# Reading a Nanobody Interface on a DUF2384 Domain

The target is a DUF2384 domain-containing protein from Rheinheimera, possibly one domain of a longer chain.

Target sequence: MTKQVKNKTSEAELRNYKAVQFAASNLFDGDMAATHKWLNEPVYGLGDKAPVNMLSSETETQQVLDLIGRLEHGVFS

The starting binder is a nanobody of 115 residues, numbered sequentially along the chain shown.

Starting binder sequence: QVQLQESGGGLVQPGGSLRLSCAASGSVSKILNTGWYRQPPGKQREWVATITDSDRIFYADSVKGRFAISRDNAKNTVYLQMNDLKPEDTAVYYCNAETQISESWGQGTQVTVSS

This is the structural model for those sequences.
Amino acid sequence: MTKQVKNKTSEAELRNYKAVQFAASNLFDGDMAATHKWLNEPVYGLGDKAPVNMLSSETETQQVLDLIGRLEHGVFS
Amino acid sequence: QVQLQESGGGLVQPGGSLRLSCAASGSVSKILNTGWYRQPPGKQREWVATITDSDRIFYADSVKGRFAISRDNAKNTVYLQMNDLKPEDTAVYYCNAETQISESWGQGTQVTVSS
């Protein structure tokens, strides 16, 4: 049997998106333009993937959240 | 703060179409997500569709392929195009806007799908 390619429900993907969106907004102190740019452009620490393209997988979502956490410590410490 | 005003509801026959509008005012530049929810008679409010500030779009499974959400940034208005309407789509439809710190709701617009 061929593996299903379809990912999680749209509701789960929205939840993942909002988690990353909120974390990124906090990283940029509520700067909406910076948040939008970061989410939609390739990021070196994510293998040149845009964060918005990593949100249908729990594993990839966590990679994005972990990177944001590292950036907050490096930026603010 | 953000204020929201829905419009476009009404009575329509099964198979028909309606377009809902959600006009936003106030601190509109702070909106992260705008969404549509609905409350069918005697049921809890349920999520329908969301559009993000990055133009990502999400739909509940029950409306995929029939509903389309869109945004006109010049008018600060989000739309919900509803096609192939069914009696089970009958509900009060609410617009919702989220900022980093707050959430705003419109007053709702009634959609009734009946013969």
């Amino acid at each position: 049997m061929t593996k299903q390619v379809k990912n999680k429900t749209s509701e789960a993907e929205l939840r993942n998106y909002k988690a990353v969106q909120f974390a990124a907004s906090n990283l940029f102190d509520g700067d909406m333009a910076a948040t939008h740019k970061w989410l939609n452009e390739p990021v070196y620490g994510l293998g040149d993937k845009a964060p918005v393209n990593m949100l249908s997988s729990e594993t990839e979502t966590q990679q994005v959240l972990d990177l944001i956490g590292r950036l907050e410590h490096g930026v603010f410490s | 703060q953000v204020q929201l005003q829905e419009s476009g509801g009404g009575l329509v026959q099964p198979g028909g179409s309606l377009r809902l509008s959600c006009a936003a005012s106030g601190s509109v530049s702070k909106i992260l997500n705008t969404g549509w929810y609905r409350q069918p008679p005697g049921k809890q409010r349920e999520w329908v569709a969301t559009i993000t500030d990055s133009d990502r779009i999400f739909y509940a499974d029950s409306v995929k392929g029939r509903f389309a959400i869109s945004r006109d940034n010049a008018k600060n208005t989000v739309y919900l195009q509803m096609n192939d309407l069914k009696p089970e789509d009958t509900a009060v439809y609410y617009c919702n806007a989220e900022t980093q710190i707050s959430e705003s709701w419109g007053q709702g617009t009634q959609v009734t799908v009946s013969s």

All structures and outcomes here come from computation on modelled interfaces; none was measured in an experiment.

The site is mostly helical. Target residues Ser10, Glu11, Glu13, Leu14, Tyr17, Lys18, Gln21 and Phe22 form one stretch, with Ser25, Asn26, Met32, Thr35, His36 and Leu39 further along. It mixes greasy patches with polar and charged groups.

In the starting model, binder Leu32 and Asn33 in CDR1 meet target Gln21. Framework Trp47 and CDR2 residues Thr50 and Phe58 pack around target Leu14, while CDR3 residue Glu98 forms a salt bridge with target Lys18. Each trial below changes the best design so far.

## Tyr59Asn + Gln100Leu

Give me a call on Tyr59Asn + Gln100Leu, one mutation in CDR2 and one in CDR3: keep, cut, or indifferent?

Keep; predicted binding improves, and the pair is carried forward. Residue 59 holds target Ser10 through its backbone, before and after. At 100, Gln hydrogen-bonds to and packs against target Ser25, whereas Leu packs against target Phe22. Greasy Leu probably suits that aromatic neighbour, but the two mutations came together, so neither earns the credit alone.

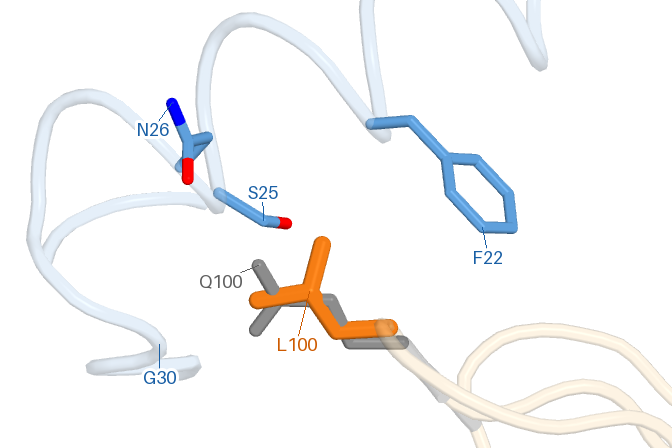
Close-up of Gln100Leu, with the old side chain gray, the new one orange, and target residues Phe22, Ser25, Asn26 and Gly30 blue. Here and below, any dashes link polar atoms that lie close in one sampled model; the text follows the consensus of the predictions, so the two can differ.

## Leu32Pro + Thr50Gly

Does Leu32Pro + Thr50Gly, in CDR1 and CDR2, weaken or strengthen binding to the target?

It weakens it, by a large predicted margin, so the best design so far stands. Leu32 had a backbone hydrogen bond to target Gln21 and packed on Gln21, Phe22 and Met32; Thr50 packed on Leu14. Both new residues lack steady target contacts, and the whole pose shifts. Binder Arg56 gains a salt bridge with target Glu13, which doesn't make up the loss. Both replacements offer less side chain to pack, a likely part of the problem, though the pair can't be separated here.

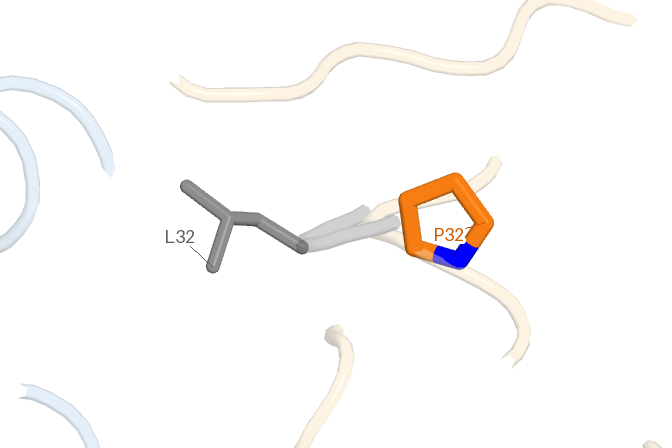
Close-up of Leu32Pro, with the old binder laid onto the new pose and no target residue close enough to be drawn.

## Asn33Ser

In terms of binding, is the Asn33Ser variant in CDR1 an improvement or a regression over the best design so far?

A regression, and a large one by prediction; Asn33 stays. Asn33 hydrogen-bonds to target Gln21. Ser33 loses that bond and makes only a marginal contact with target Lys18. Ser is polar too, but shorter, so it probably can't replace Asn's reach.

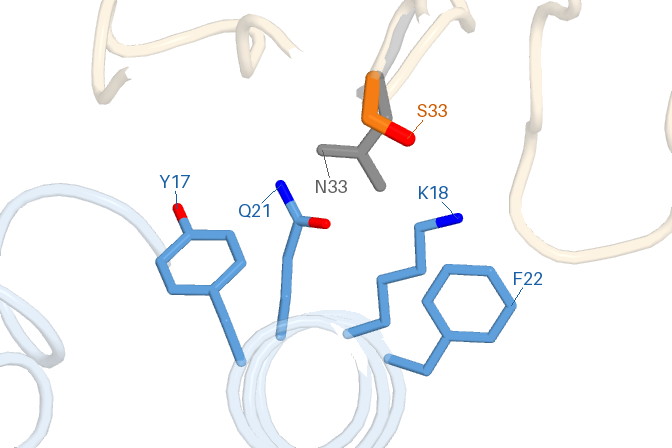
Close-up of Asn33Ser with target residues Tyr17, Lys18, Gln21 and Phe22.

## Ile101Ala

Give me a call on Ile101Ala in CDR3: keep, cut, or indifferent?

Indifferent; predicted binding is flat, and the mutation is not carried forward. Neither Ile101 nor Ala101 has a steady contact with the target. Trimming a side chain that isn't touching the target would be expected to cost little at the interface.

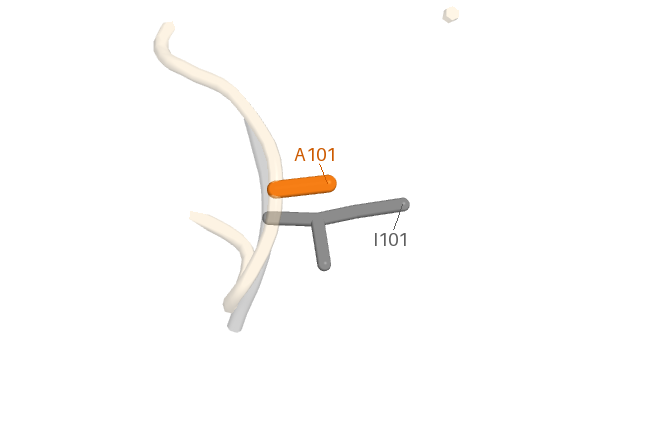
Close-up of Ile101Ala, with no target residue close enough to be drawn.

## Thr52Ile

Does Thr52Ile in CDR2 weaken or strengthen binding to the target?

It weakens it, by prediction, and Thr52 is kept. Both side chains pack on target Tyr17, so the direct contact survives. The losses are in the neighbours: binder Asn33 and Arg56 lose their hydrogen bonds to Gln21 and the backbone of Val52, and Asp53 no longer packs on Met32. Bulkier, nonpolar Ile may fit poorly among these polar contacts.

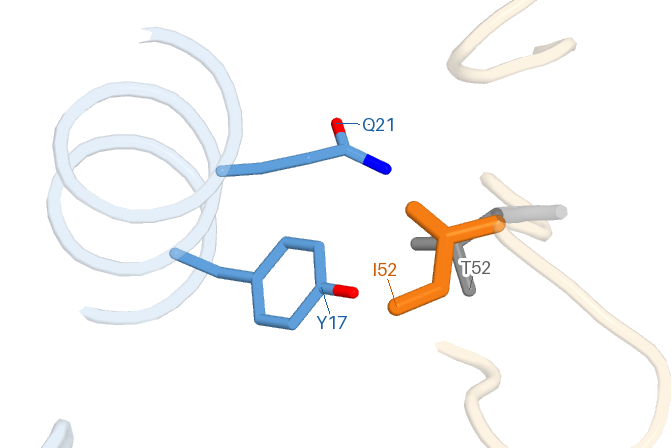
Close-up of Thr52Ile with target residues Tyr17 and Gln21.

## Thr52Ser

In terms of binding, is the Thr52Ser variant an improvement or a regression over the best design so far?

An improvement, by prediction, and Ser52 is carried forward. Thr52 only packed on target Tyr17; Ser52 packs there and hydrogen-bonds to it as well. Binder Arg56 loses its bond to the backbone of Val52, evidently a tolerable price. A small polar side chain seems to suit the spot beside Tyr17.

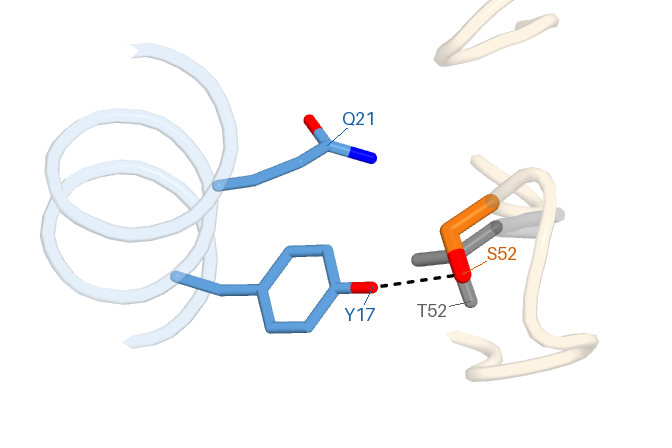
Close-up of Thr52Ser with target residues Tyr17 and Gln21.

## Leu100Met

Give me a call on Leu100Met in CDR3: keep, cut, or indifferent?

Indifferent; predicted binding holds level, and Leu100 stays. Leu packs on target Phe22 and Ser25, Met on Ser25 and Asn26. The two are both nonpolar and similar in size, so trading one neighbour for another plausibly balances out.

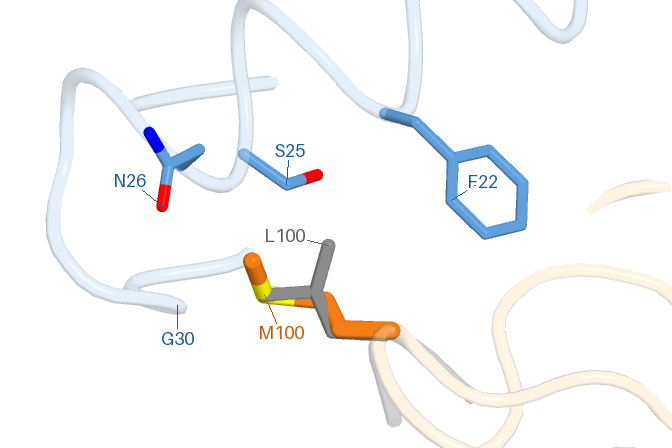
Close-up of Leu100Met with target residues Phe22, Ser25, Asn26 and Gly30.

## Asp53Ser + Asn59Tyr

Does Asp53Ser + Asn59Tyr, both in CDR2, weaken or strengthen binding to the target?

Neither; it's steady by prediction, and the best design so far is unchanged. Asp53 hydrogen-bonds to target Gln21 and packs on Met32, while Ser53 only grazes both. Residue 59 again holds Ser10 through its backbone, whichever side chain it carries. Binder Ser54 gains packing on His36, and Leu100 loses Ser25. Small Ser gives up contact at 53, but with two mutations at once, any offsetting effects stay hidden.

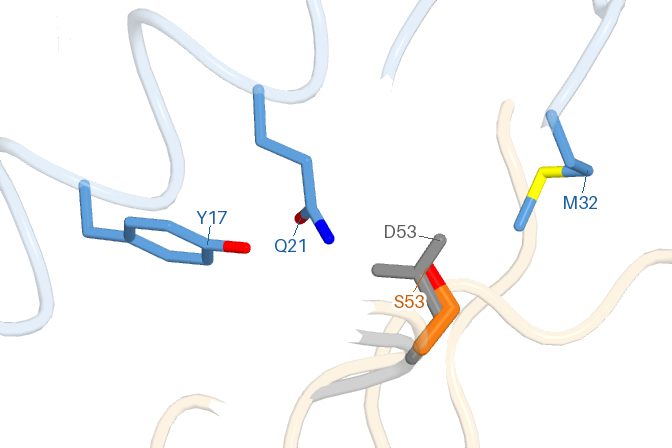
Close-up of Asp53Ser with target residues Tyr17, Gln21 and Met32.

## Arg56Ala

In terms of binding, is the Arg56Ala variant in CDR2 an improvement or a regression over the best design so far?

Neither; it is predicted to perform on par, and Arg56 remains. Arg and Ala both pack on target Tyr17, and binder Ser54 picks up packing on His36. With no hydrogen bond or salt bridge from Arg56 in this model, its charge probably contributes little here.

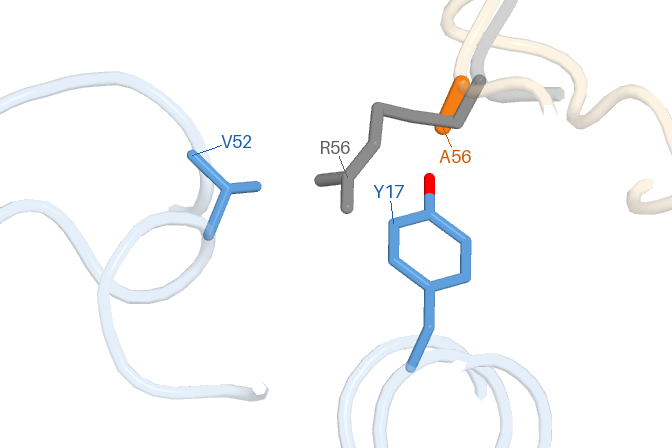
Close-up of Arg56Ala with target residues Tyr17 and Val52.

## Asp53Phe

Give me a call on Asp53Phe in CDR2: keep, cut, or indifferent?

Keep; predicted binding improves, and Phe53 is carried forward. Asp53 offered a hydrogen bond to target Gln21 and packing on Met32. Phe53 gives up the bond but packs on Gln21, Met32, Thr35 and His36. A large aromatic ring likely gains more from this broad surface than the small acid did.

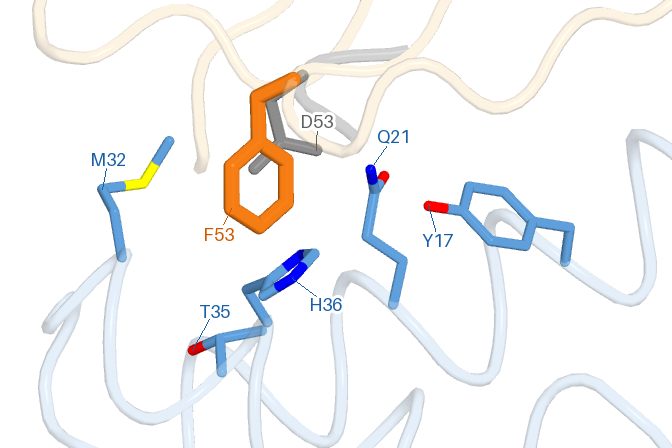
Close-up of Asp53Phe with target residues Tyr17, Gln21, Met32, Thr35 and His36.

## Asn33Leu + Phe58Ile

Does Asn33Leu + Phe58Ile, in CDR1 and CDR2, weaken or strengthen binding to the target?

It weakens it, by a large predicted margin, and both original residues stay. Leu33 packs on target Tyr17, Lys18 and Phe22 but loses Asn33's hydrogen bond to Gln21. Ile58 keeps Phe58's neighbours: Glu13, Leu14 and Tyr17. Leu cannot make a side-chain hydrogen bond, which may explain part of the drop; the share owed to Ile58 is unknown.

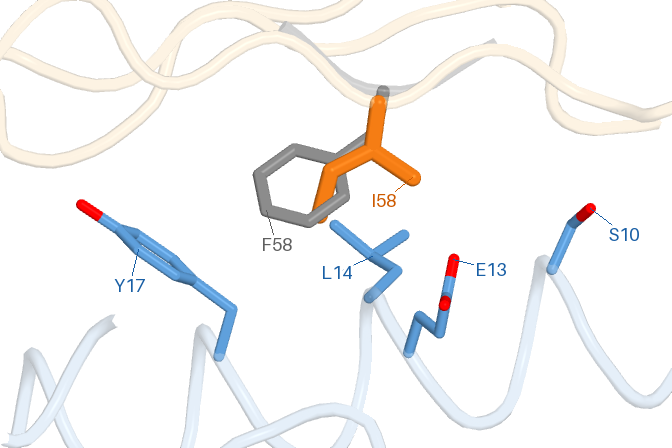
Close-up of Phe58Ile with target residues Ser10, Glu13, Leu14 and Tyr17.

## Ile101Ala, on the Phe53 background

In terms of binding, is the Ile101Ala variant an improvement or a regression over the best design so far, now that residue 53 is Phe?

Neither; it is again predicted to be on par, and Ile101 stays. Neither side chain steadily touches the target on this background, which fits a position whose size matters little to the interface.

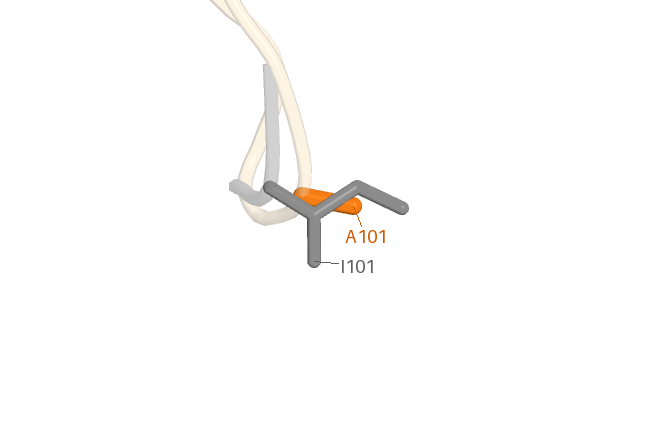
Close-up of Ile101Ala on the newer background, with no target residue close enough to be drawn.

## Thr50Ile + Phe58Leu

Give me a call on Thr50Ile + Phe58Leu, both in CDR2: keep, cut, or indifferent?

Cut; binding worsens, by prediction. Ile50 still packs on target Leu14, as Thr50 did. Leu58 keeps Leu14 and Tyr17 but loses Glu13. Elsewhere, binder Tyr37 and Asp61 gain hydrogen bonds to Lys18 and Ser10, while Lys64 loses its bond to Ser10 and Leu32 its packing on Gln21. Replacing aromatic Phe with smaller Leu may hurt, but the pair doesn't isolate it.

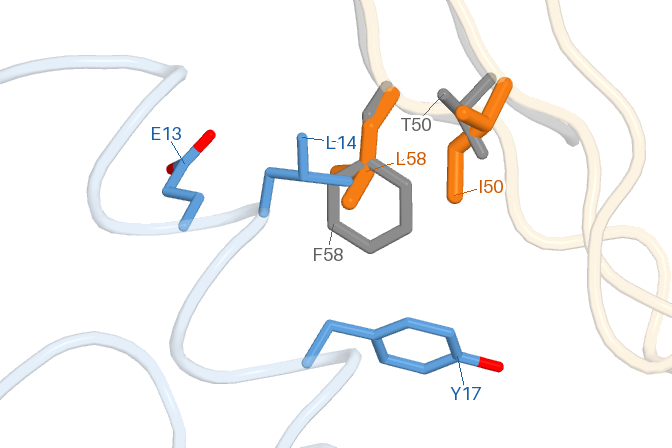
Close-up of Thr50Ile and Phe58Leu with target residues Glu13, Leu14 and Tyr17.

## Ser52Asp

Does Ser52Asp in CDR2 weaken or strengthen binding to the target?

Neither; it's steady by prediction, and Ser52 is retained. Asp52 keeps the packing and hydrogen bond to target Tyr17 and adds a bond to Gln21. Meanwhile, binder Leu32 loses both its backbone bond to Gln21 and its packing there. The gain and the losses may simply cancel.

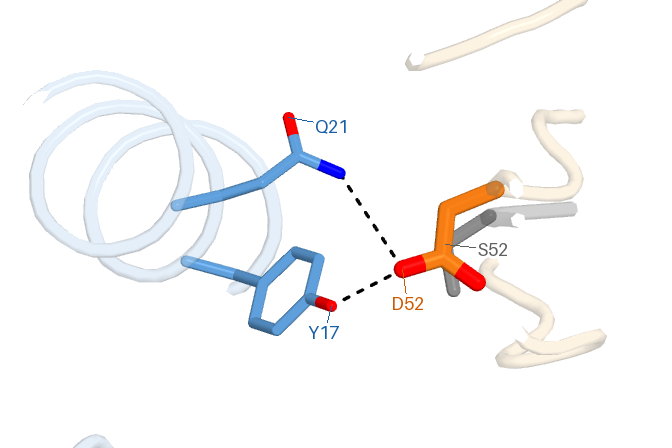
Close-up of Ser52Asp with target residues Tyr17 and Gln21.

## Phe53Leu

In terms of binding, is the Phe53Leu variant an improvement or a regression over the best design so far?

A regression, and a large one by prediction; Phe53 stays. Phe53 packs on target Gln21, Met32, Thr35 and His36, but Leu53 reaches only Met32. Binder Glu98 also stops packing on Phe22. Leu is nonpolar too, so it is probably the size and aromatic face of Phe that count here.

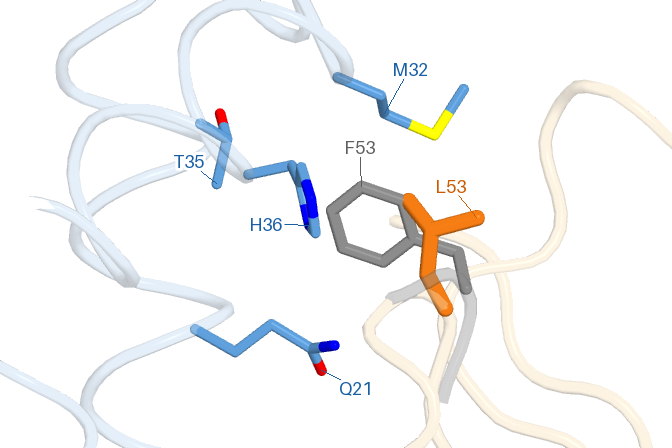
Close-up of Phe53Leu with target residues Gln21, Met32, Thr35 and His36.

## Leu32Pro

Give me a call on Leu32Pro in CDR1, this time alone: keep, cut, or indifferent?

Cut; predicted binding worsens by a large margin. Pro32 retains the backbone hydrogen bond to target Gln21 and the packing on Phe22 and Met32, but no longer packs on Gln21. Binder Phe53 also loses Gln21 and Thr35. These losses look modest for so large a drop; rigid Pro may disturb the loop, though the contacts don't prove it.

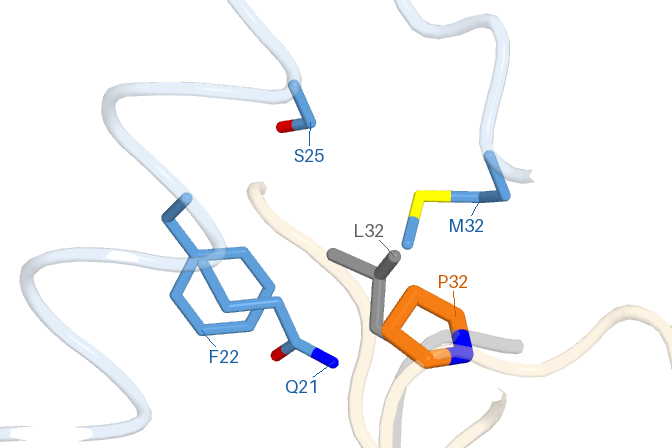
Close-up of Leu32Pro with target residues Gln21, Phe22, Ser25 and Met32.

## Ile31Thr + Thr50Tyr

Does Ile31Thr + Thr50Tyr, in CDR1 and CDR2, weaken or strengthen binding to the target?

It weakens it, by a large predicted margin, and neither mutation is kept. Residue 31 makes only a slight contact with target Met32 either way. Tyr50 packs on Leu14, as Thr50 did, and adds Tyr17 and Lys18. Yet binder Leu32 loses its backbone bond to Gln21 and its packing on Gln21 and Phe22. Bulky Tyr50 may crowd the interface, but the pair leaves that open.

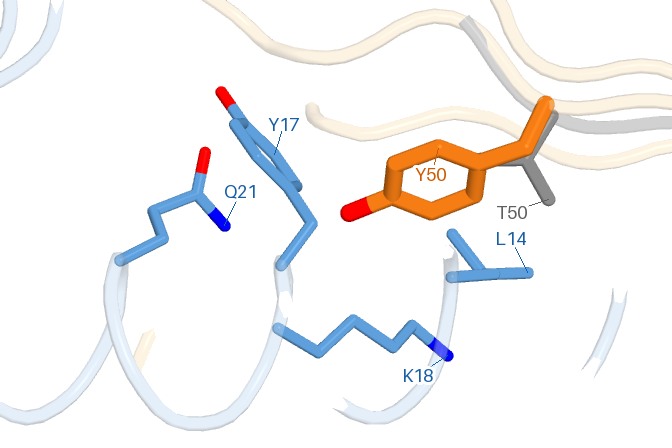
Close-up of Thr50Tyr with target residues Leu14, Tyr17, Lys18 and Gln21.

## Val28Thr + Ser54Asp

In terms of binding, is the Val28Thr + Ser54Asp variant, in CDR1 and CDR2, an improvement or a regression over the best design so far?

An improvement, by prediction, and both mutations are carried forward. Residue 28 has no steady target contact before or after. Ser54 hydrogen-bonds to target His36; Asp54 instead bonds to Tyr17 and Asn40 and packs on Tyr17 and His36. Binder Lys30 gains a bond to the backbone of Gly30 and packing on Met32, and Phe53 adds Leu39. Asp's longer, charged side chain probably helps, though Val28Thr isn't ruled out as a contributor.

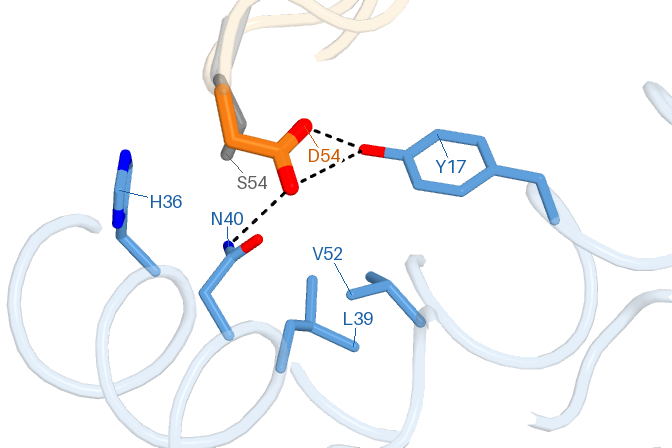
Close-up of Ser54Asp with target residues Tyr17, His36, Leu39, Asn40 and Val52.

## The final design

This last variant is the best overall, predicted to bind far better than the start. It carries Val28Thr, Thr52Ser, Asp53Phe, Ser54Asp, Tyr59Asn and Gln100Leu.

Final binder sequence: QVQLQESGGGLVQPGGSLRLSCAASGSTSKILNTGWYRQPPGKQREWVATISFDDRIFNADSVKGRFAISRDNAKNTVYLQMNDLKPEDTAVYYCNAETLISESWGQGTQVTVSS

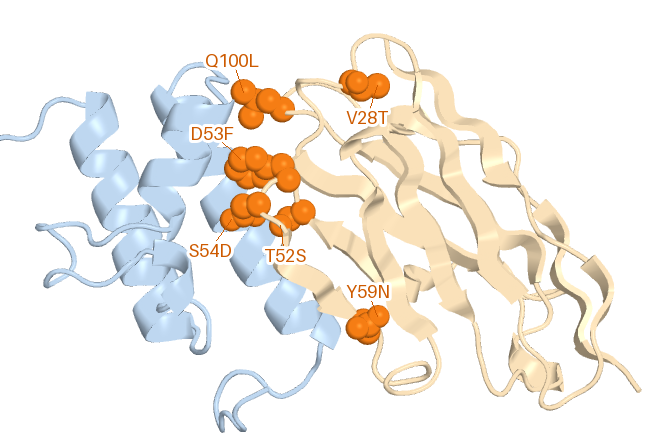
The whole final complex, with the target pale blue, the binder pale orange, and side chains that differ from the start as orange spheres.

## What this target wants from a binder

The predictions favor a polar anchor at binder position 33, facing target Gln21. Asn does this; Ser alone is much worse, and Leu is too when paired with Phe58Ile. Beside it, Leu32 is worth keeping, since Pro fails both alone and in combination.

Position 53 favors a large aromatic side chain over target Met32, Thr35 and His36: Phe beats both Asp and Leu. Position 52 favors a small polar residue against Tyr17. Ser is predicted better than Thr, Asp matches Ser, and nonpolar Ile is worse than Thr. At 54, Asp looks useful near Tyr17, His36 and Asn40, with the doubt that it arrived alongside Val28Thr.

Position 100 tolerates nonpolar Leu or Met near target Phe22 and Ser25; Leu's advantage over Gln was seen only together with Tyr59Asn. Thr50 and Phe58 around Leu14 are best left alone on this evidence, although every change there came in a pair. Trp47, Lys64 and Glu98 hold contacts in the final model but were never varied, so their importance remains an inference.

Other positions look forgiving. Ala is predicted to do as well as Ile at 101, and as well as Arg at 56 before Phe53 was introduced. Residue 59 reaches Ser10 through its backbone with either Asn or Tyr. The main things to avoid are losing the partner for Gln21, shrinking Phe53, and judging a mutation only by the contacts it adds: Leu33 and Tyr50 both gained packing in variants predicted to bind far worse.